Engineer: The target is an AMP-binding protein from Alcanivoracaceae: MILHSRRWIDHYVGEGRWGQRTLLDQFAHNRDAHPDREAVVDPPDRPDLVGTPARSLSYEAFGRAVDATAAELIRRGLAKDDIVVAQLPNIWELAMLYLAVARAGGVLTALPLQWRATDVGYVAELTGARLYIAADHAKGFDYIAMGRTLGFEQCLSLAELTAIAEGPVGPLPPVTVDANDIFTLCWTSGTESSLRACS

The starting antibody Fv is: VH: EVQLEQSGAELMKPGASVKISCKATGYTYKNLLIEWIKQRPGHSLEWIGEILIEDGYPYYNEKVKGKVTFTADASSNTAYMQLSSLTSEDSAVYYCARSTFAGTYWGQGTTLTVSS VL: DIELTQSPATLSVTPGDSVSLSCRASQSVLSSLHWYQQKSHESPRLLIKYATQRMSGIPSRFSGSGSGTDFTLSINSVETEDFGVYFCQQVLRLPYTFGGGTKLDIK

Co-folded model of the target and the binder:
Amino acid sequence: MILHSRRWIDHYVGEGRWGQRTLLDQFAHNRDAHPDREAVVDPPDRPDLVGTPARSLSYEAFGRAVDATAAELIRRGLAKDDIVVAQLPNIWELAMLYLAVARAGGVLTALPLQWRATDVGYVAELTGARLYIAADHAKGFDYIAMGRTLGFEQCLSLAELTAIAEGPVGPLPPVTVDANDIFTLCWTSGTESSLRACS
Amino acid sequence: EVQLEQSGAELMKPGASVKISCKATGYTYKNLLIEWIKQRPGHSLEWIGEILIEDGYPYYNEKVKGKVTFTADASSNTAYMQLSSLTSEDSAVYYCARSTFAGTYWGQGTTLTVSS
Amino acid sequence: DIELTQSPATLSVTPGDSVSLSCRASQSVLSSLHWYQQKSHESPRLLIKYATQRMSGIPSRFSGSGSGTDFTLSINSVETEDFGVYFCQQVLRLPYTFGGGTKLDIK
């Protein structure tokens, strides 16, 4: 089931033909048409990864989680084009963040779980990102403890993110996409530490 | 840095309505969200709700539903709170506030006195 | 609504004493708890955000600890300028809620 969440991300984000507005519009269309169908499915090994049960969310439930999270990000002061750094497994919350950060007008950059203080610190310095969202623990490592050493203004744990996503939806503006066609940043593979926009 | 300036004190009679303003200056970010908080004399703080100034989208504490109406003027970066059908229970200091990643900024407060 | 219970309601101390103020939530708020100081005729001032993060300009004698349901504001070596009322606020779930306050009196 990791494949389902990864295939969701790969289809909407990784193919590069879908801009921020197109991603949000396509999700809204599917939510309207198929509110009860599965939108995202967790990997079956989620308990081993982060200690919580694997879930599946319908388009309606997933869309509500997106809206609640986007509204909370705005409440916390996320500005247009602010970069949010995420370090999470391929679980439903990561898929939700791609939509929620875009819905709030920000840019998500998701980092490999094996990266540690040197790499994550480099990303923080390069991007000027103020918010770091990460698993409390994944495979025995405390990402939030690490993130707090790296100069982010706020670190948000997975437990906090999930609680936000399941909470009330606050004030949320209409979707607006001016000339913003960047909503995620990708890193080159291998030994390089370089940043490029995913188109 | 964000500065919040509230309108002056109000003395009102029961049954009237009043509108309190909160003007934001020094703000360069979009999606300016203003919170409203009530404090009666000798009591704790009570969160009333919030509004996005740019689009006028409010969220209310259920306890104040029907008493309070939020509006906004995006061109002046000003939020408004209207209280209707005033009673002595509405006598309080009303604060506006703005939360950011860096902290929370508060207005100076507006004292409302409701007396017959 | 998440209820916050602060104790004690009033605390009388001599300058130089160290004190701890308690805030207990009716359900877990994780680390989403703020501490404010309010002096007479003033707006509340944010001291500690997200349980432990001291705000810029706040003296190092103030510190916050705890998570989940039990939180503590500590003041090491109280100064006369510290008198006032201290409030906790949870910011995890709407509607946000405040504790009843702890009044710090200087003996």

Where do they meet?

Analyst: Target Arg75 lies against VH Leu33, VH Glu50, VL Leu94 and VL Tyr96. VH Phe101 covers a patch around target Arg76 and Gln154, while CDR-H2 follows the target's proline-rich loop from Pro168 to Pro174. All structures and binding effects here are computed by a model, not measured. Numbering is sequential along each chain, and residues without VH or VL are the target's.

Engineer: What happens with VH Glu50Ser and Thr100Ile?

Analyst: Predicted binding is much weaker. VH Glu50's salt bridge to Arg75 becomes a serine hydrogen bond, and its Pro171 contact disappears. VH Ile100 loses threonine's faint contacts with Arg76 and Gly77. The missing charge pair is a plausible cause, though neither change is isolated.

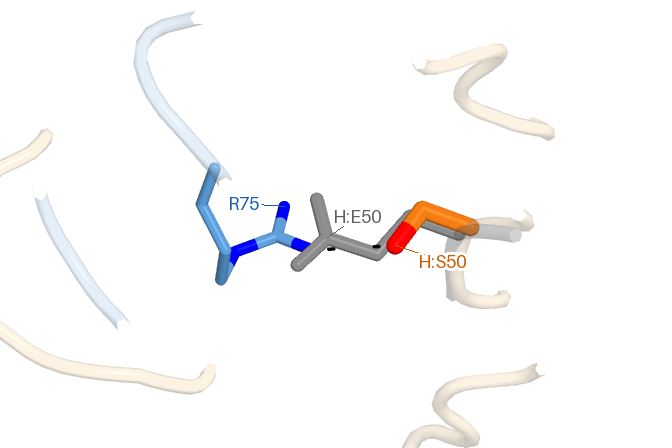
VH Glu50Ser beside target Arg75, with the old binder overlaid on the new pose, the old side chain gray, the new orange and the target blue. Only one of the repeated predictions is pictured each time, with dashes for its possible hydrogen bonds; the discussion ignores those that don't recur across predictions.

Engineer: And VH Arg98Gln with Phe101Asp?

Analyst: This mutant is far less likely to bind, by the model, and has no reliable pose. Originally VH Arg98 only grazes the target, whereas VH Phe101 touches seven residues, including Leu78 and Leu131. A small, charged aspartate probably suits that partly hydrophobic patch poorly.

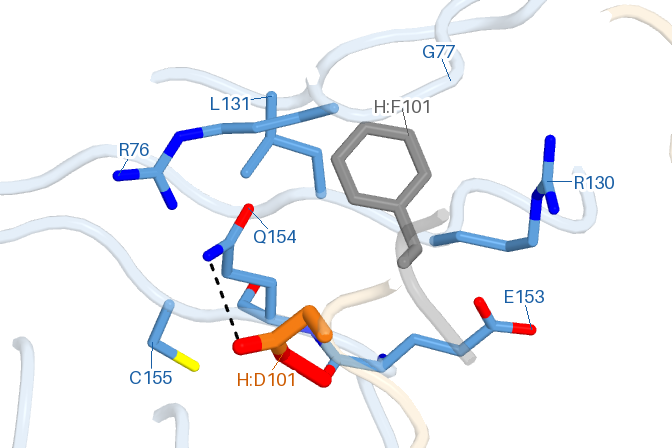
VH Phe101Asp with target Arg76, Leu131, Glu153 and Gln154.

Engineer: What about VL Ser31Lys and Val91Arg?

Analyst: They are predicted to impair binding severely. In the incumbent, VL Ser31 brushes Glu160, and VL Val91 brushes Glu72 and Arg76. The new contacts are uncertain, but a long arginine could crowd and repel Arg76.

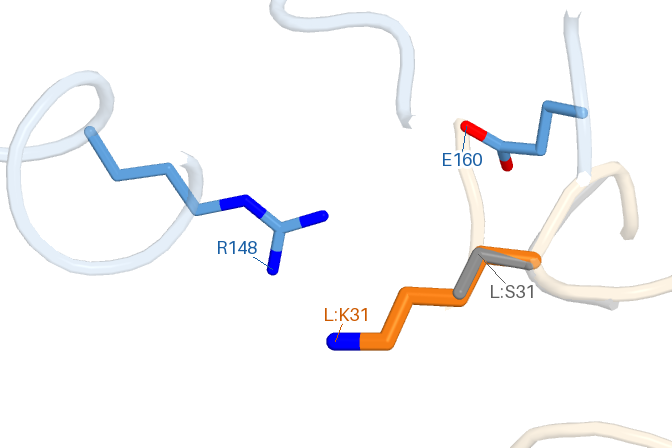
VL Ser31Lys, overlaid on the earlier pose, with target Arg148 and Glu160.

Engineer: How do VH Leu52Ile and VL Leu94Phe fare?

Analyst: The mutant is predicted to bind much more weakly. VH Leu52 normally rests along Pro171, Leu172 and Pro173, and VL Leu94 against Arg75 and Pro168. Altered branching or a bulky ring may spoil the fit, but no dependable structure shows which.

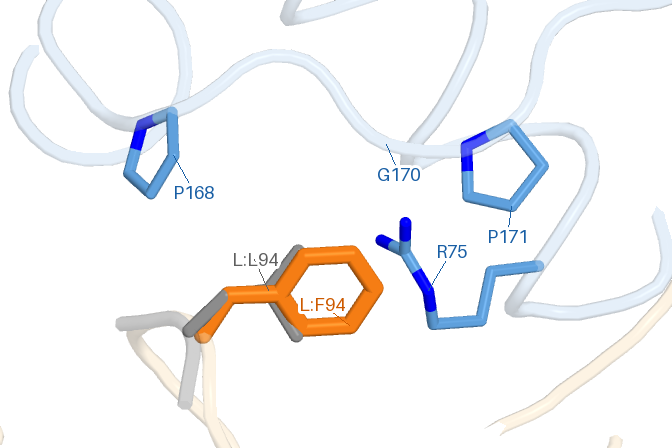
VL Leu94Phe with target Arg75, Pro168 and Pro171.

Engineer: What of VH Tyr29Ser with Glu50Lys?

Analyst: Predicted binding is far weaker, with the placement unresolved. The changes remove a ring from Ala79 and turn Arg75's acidic partner positive. Repulsion is plausible, and both mutants lacking VH Glu50 fare badly.

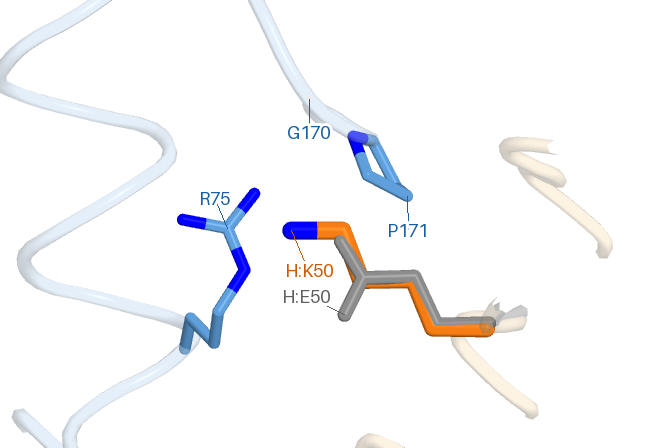
VH Glu50Lys, overlaid on the earlier pose, with target Arg75 and Pro171.

Engineer: And VH Thr100Val with Phe101Tyr?

Analyst: These are predicted to impair binding greatly. One removes a hydroxyl near Arg76 and Gly77; the other adds one to the ring against Leu131. Burying that hydroxyl might be costly, but without a trustworthy pose the cause stays open.

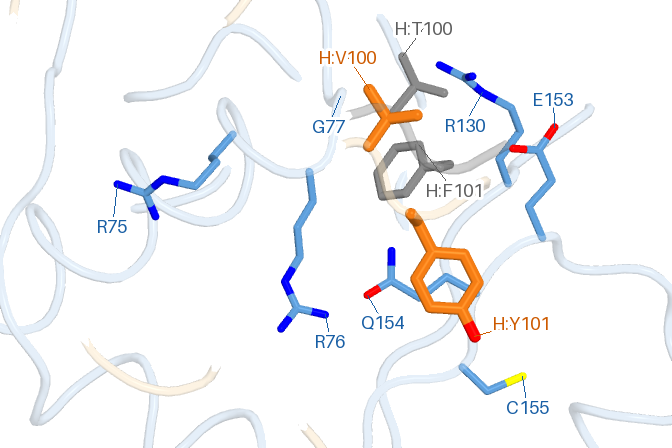
VH Phe101Tyr and Thr100Val with target Arg76, Gly77 and Gln154.

Engineer: What do VH Asn31Val and Phe101Trp do?

Analyst: The mutant is predicted to bind more weakly. VH Val31 keeps the Ile74 contact. VH Trp101 reaches Leu73 but loses the backbone hydrogen bond to Arg76, and CDR-H2 loses contacts with Pro173 and Pro174. The larger ring may shift the antibody, at a cost that new VL hydrogen bonds to Gln154 and Arg76 do not repay.

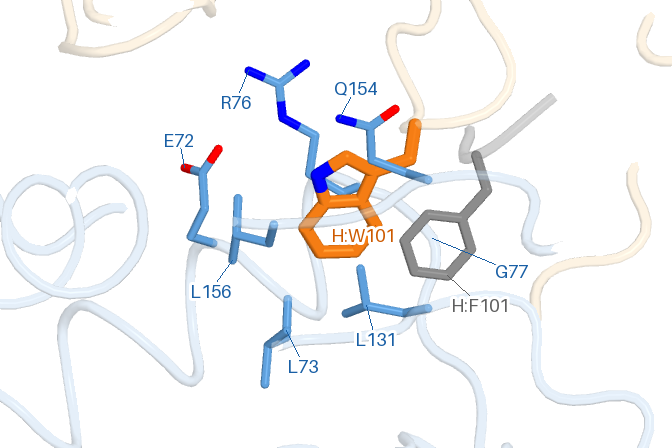
VH Phe101Trp with target Leu73, Arg76, Leu131 and Gln154.

Engineer: How about VL Val91Asn and Leu94Thr?

Analyst: By the model, binding is less likely. VL Asn91 stays as marginal as valine, while VL Thr94 loses leucine's Arg75 contact and scarcely reaches Pro168. Reduced packing or added polarity could be responsible.

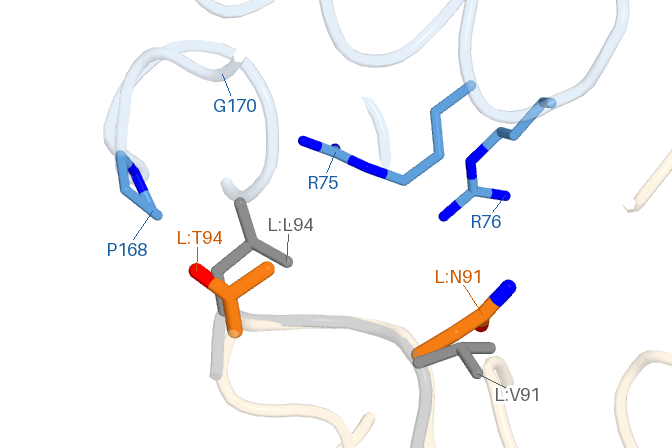
VL Leu94Thr and Val91Asn with target Arg75, Arg76 and Pro168.

Engineer: And VH Phe101His with VL Tyr96Asp?

Analyst: Predicted binding is much weaker, so the starting design remains the incumbent. No clear pose emerges. Histidine is more polar than the phenylalanine against Leu131, and aspartate, despite its complementary charge, probably cannot replace tyrosine's ring against Arg75.

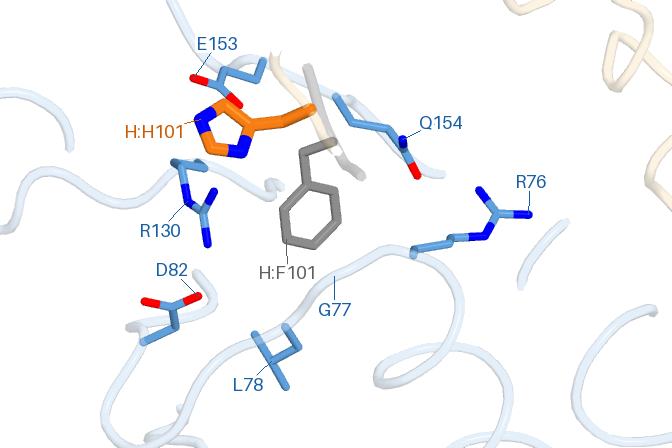
VH Phe101His, overlaid on the earlier pose, with target Arg76, Leu78 and Gln154.

Engineer: What about VH Asn31Tyr and Phe101Leu?

Analyst: They are predicted to improve binding, and this mutant becomes the incumbent. VH Tyr31 keeps Ile74 and adds Pro173, a good partner for an aromatic ring. VH Leu101 retains much of the packing and the backbone bond to Arg76, and gains a backbone hydrogen bond to Gln154. VL Lys49 also forms a salt bridge with Glu153. Either change could account for the gain.

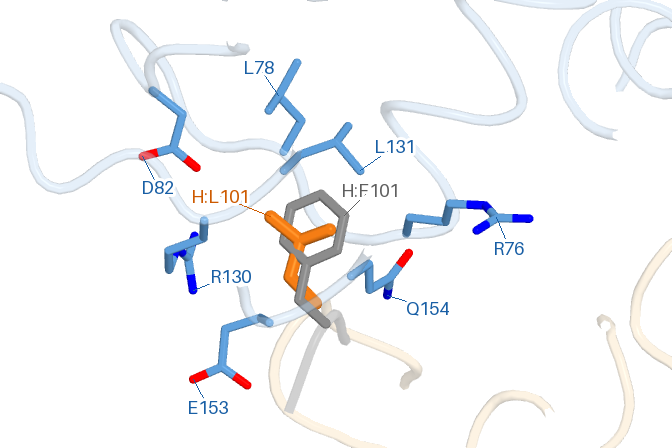
VH Phe101Leu with target Arg76, Leu78, Leu131 and Gln154.

Engineer: From there, what do VH Lys30Thr and VL Leu94Ala do?

Analyst: Predicted binding is about the same, and neither is kept. VH Thr30 holds Lys80 and picks up Ala79, which VH Tyr29 releases. VL Ala94 loses Arg75 and Pro168, so leucine's contacts there are either dispensable or compensated.

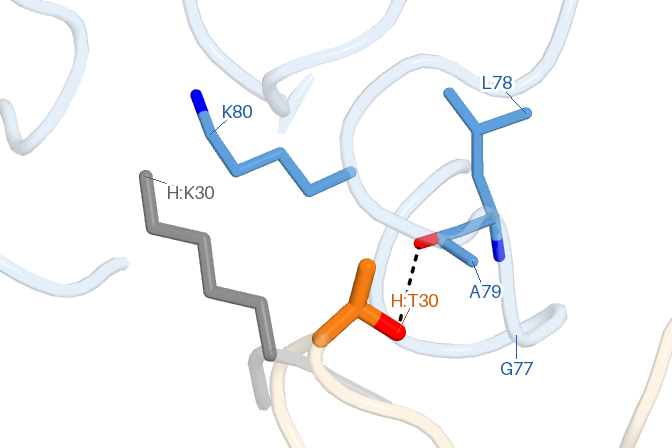
VH Lys30Thr with target Ala79 and Lys80.

Engineer: And VH Tyr59Met with Thr100His?

Analyst: This mutant is far less likely to bind, by the model, and cannot be placed reliably. It loses the ring lying on Pro168 and Pro171, and histidine may crowd the spot where threonine skims Arg76, Gly77 and Gln154.

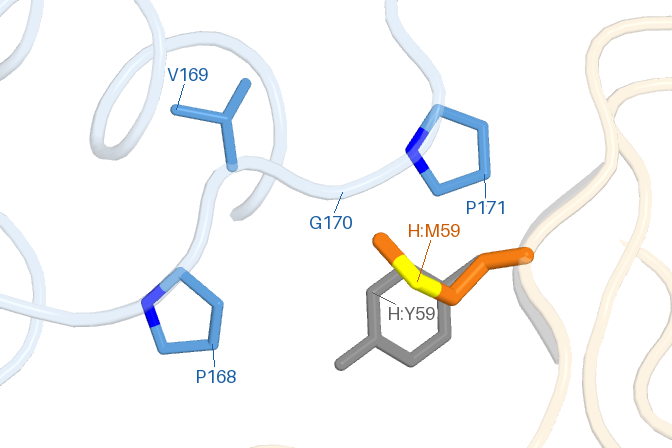
VH Tyr59Met with target Pro168 and Pro171.

Engineer: What happens with VH Thr104Val and VL Tyr96Phe?

Analyst: The mutant is predicted to bind more tightly and becomes the incumbent. VL Phe96 still lies against Arg75 but gives up tyrosine's hydrogen bonds to Glu72 and Arg75. VH position 104 has no stable target contact either way, and VL Arg93 gains Gly167. These contacts do not readily explain the improvement.

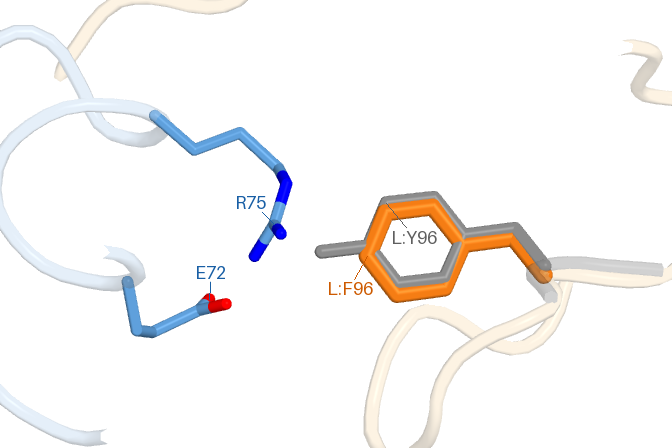
VL Tyr96Phe with target Glu72 and Arg75.

Engineer: How about VH Asp55Asn and Tyr57Asp?

Analyst: Predicted binding is stronger, and both are carried forward. VH Asn55 trades packing against Pro173 and Pro174 for a hydrogen bond to the Leu172 backbone. VH Asp57 bonds to that backbone too, while keeping the Pro171 contact. Short polar side chains seem to suit the main chain exposed between these prolines.

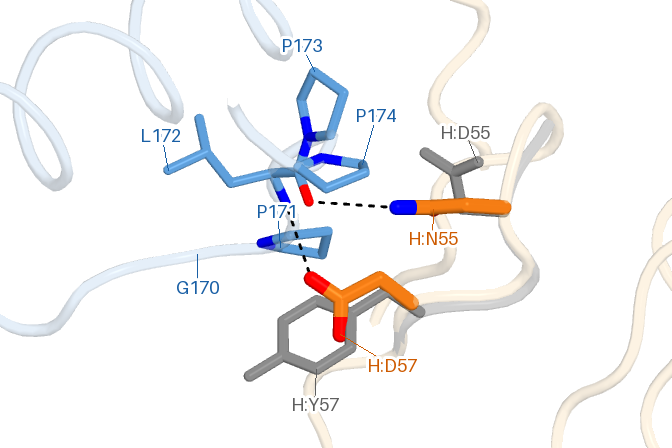
VH Asp55Asn and Tyr57Asp with target Pro171, Leu172 and Pro173.

Engineer: And VH Tyr31Phe with Leu33Ile?

Analyst: Predicted binding is essentially unchanged, so the incumbent stays. VH Phe31 keeps Ile74 and Pro173, suggesting that the ring matters more than the hydroxyl. VH Ile33 holds Arg75 and exchanges Pro171 for Ile74.

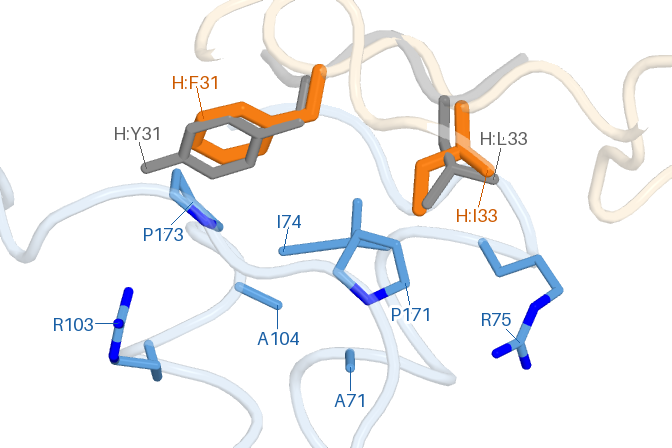
VH Tyr31Phe and Leu33Ile with target Ile74, Arg75, Pro171 and Pro173.

Engineer: What of VH Leu101Phe and Ala102Ser?

Analyst: The mutant is predicted to bind about as tightly and is not adopted. VH Phe101 spreads onto Gly77, Leu78, Leu131 and Glu153 and keeps both backbone hydrogen bonds, while VH Ser102, like alanine, hardly meets Glu153. Leucine and phenylalanine both seem adequate here.

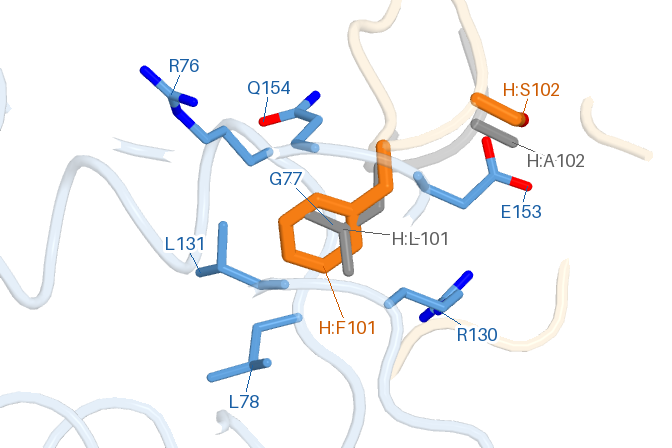
VH Leu101Phe and Ala102Ser with target Arg76, Leu131, Glu153 and Gln154.

Engineer: What about VH Ser99Thr and VL Arg93Val?

Analyst: Predicted binding hardly moves, and the incumbent stands. VH position 99 remains at the fringe of Arg75, Arg76 and Gly77. VL Val93 loses arginine's hydrogen bond to the Ala163 backbone and most of its Pro168 contact, which suggests that these contribute little.

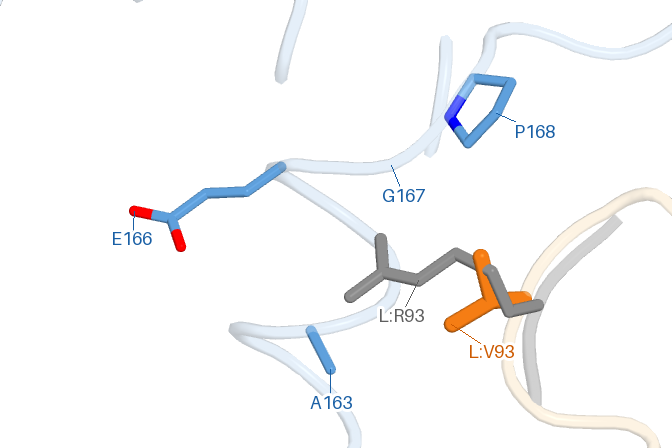
VL Arg93Val with target Ala163 and Pro168.

Engineer: Which design is best overall?

Analyst: It carries VH Asn31Tyr, Asp55Asn, Tyr57Asp, Phe101Leu and Thr104Val, plus VL Tyr96Phe, and is predicted to bind far more tightly than the start: VH: EVQLEQSGAELMKPGASVKISCKATGYTYKYLLIEWIKQRPGHSLEWIGEILIENGDPYYNEKVKGKVTFTADASSNTAYMQLSSLTSEDSAVYYCARSTLAGVYWGQGTTLTVSS VL: DIELTQSPATLSVTPGDSVSLSCRASQSVLSSLHWYQQKSHESPRLLIKYATQRMSGIPSRFSGSGSGTDFTLSINSVETEDFGVYFCQQVLRLPFTFGGGTKLDIK

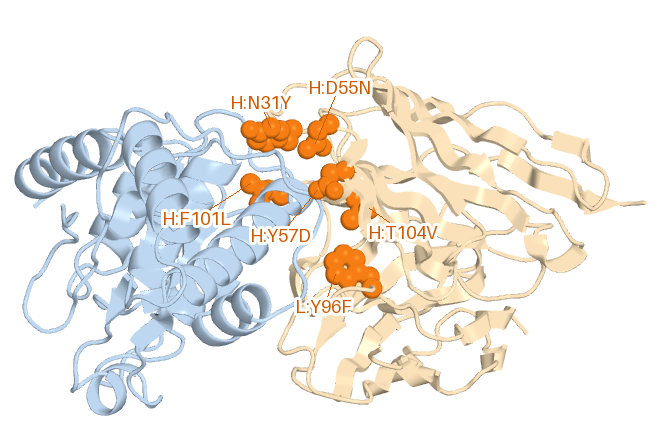
The whole final complex, with the target pale blue, the binder pale orange and side chains differing from the start as orange spheres.

Engineer: What does this target want from a binder?

Analyst: The changes come in pairs, so individual preferences are inferences. Around Arg75, the predictions favor an acidic VH Glu50 and an aromatic VL Phe96. At the Arg76 and Gln154 patch, they favor leucine or phenylalanine at VH 101, with its backbone hydrogen bonds intact. Along the proline-rich loop, they favor rings at VH 31 and 59, leucine at VH 52, and short polar residues at VH 55 and 57 that reach the Leu172 backbone.

VH 30 and VL 93 appear tolerant. The predictions argue against losing the VH 50 charge, replacing VH Thr100, putting polar or larger residues at VH 101 or VL 91, and adding bulk at VL 94.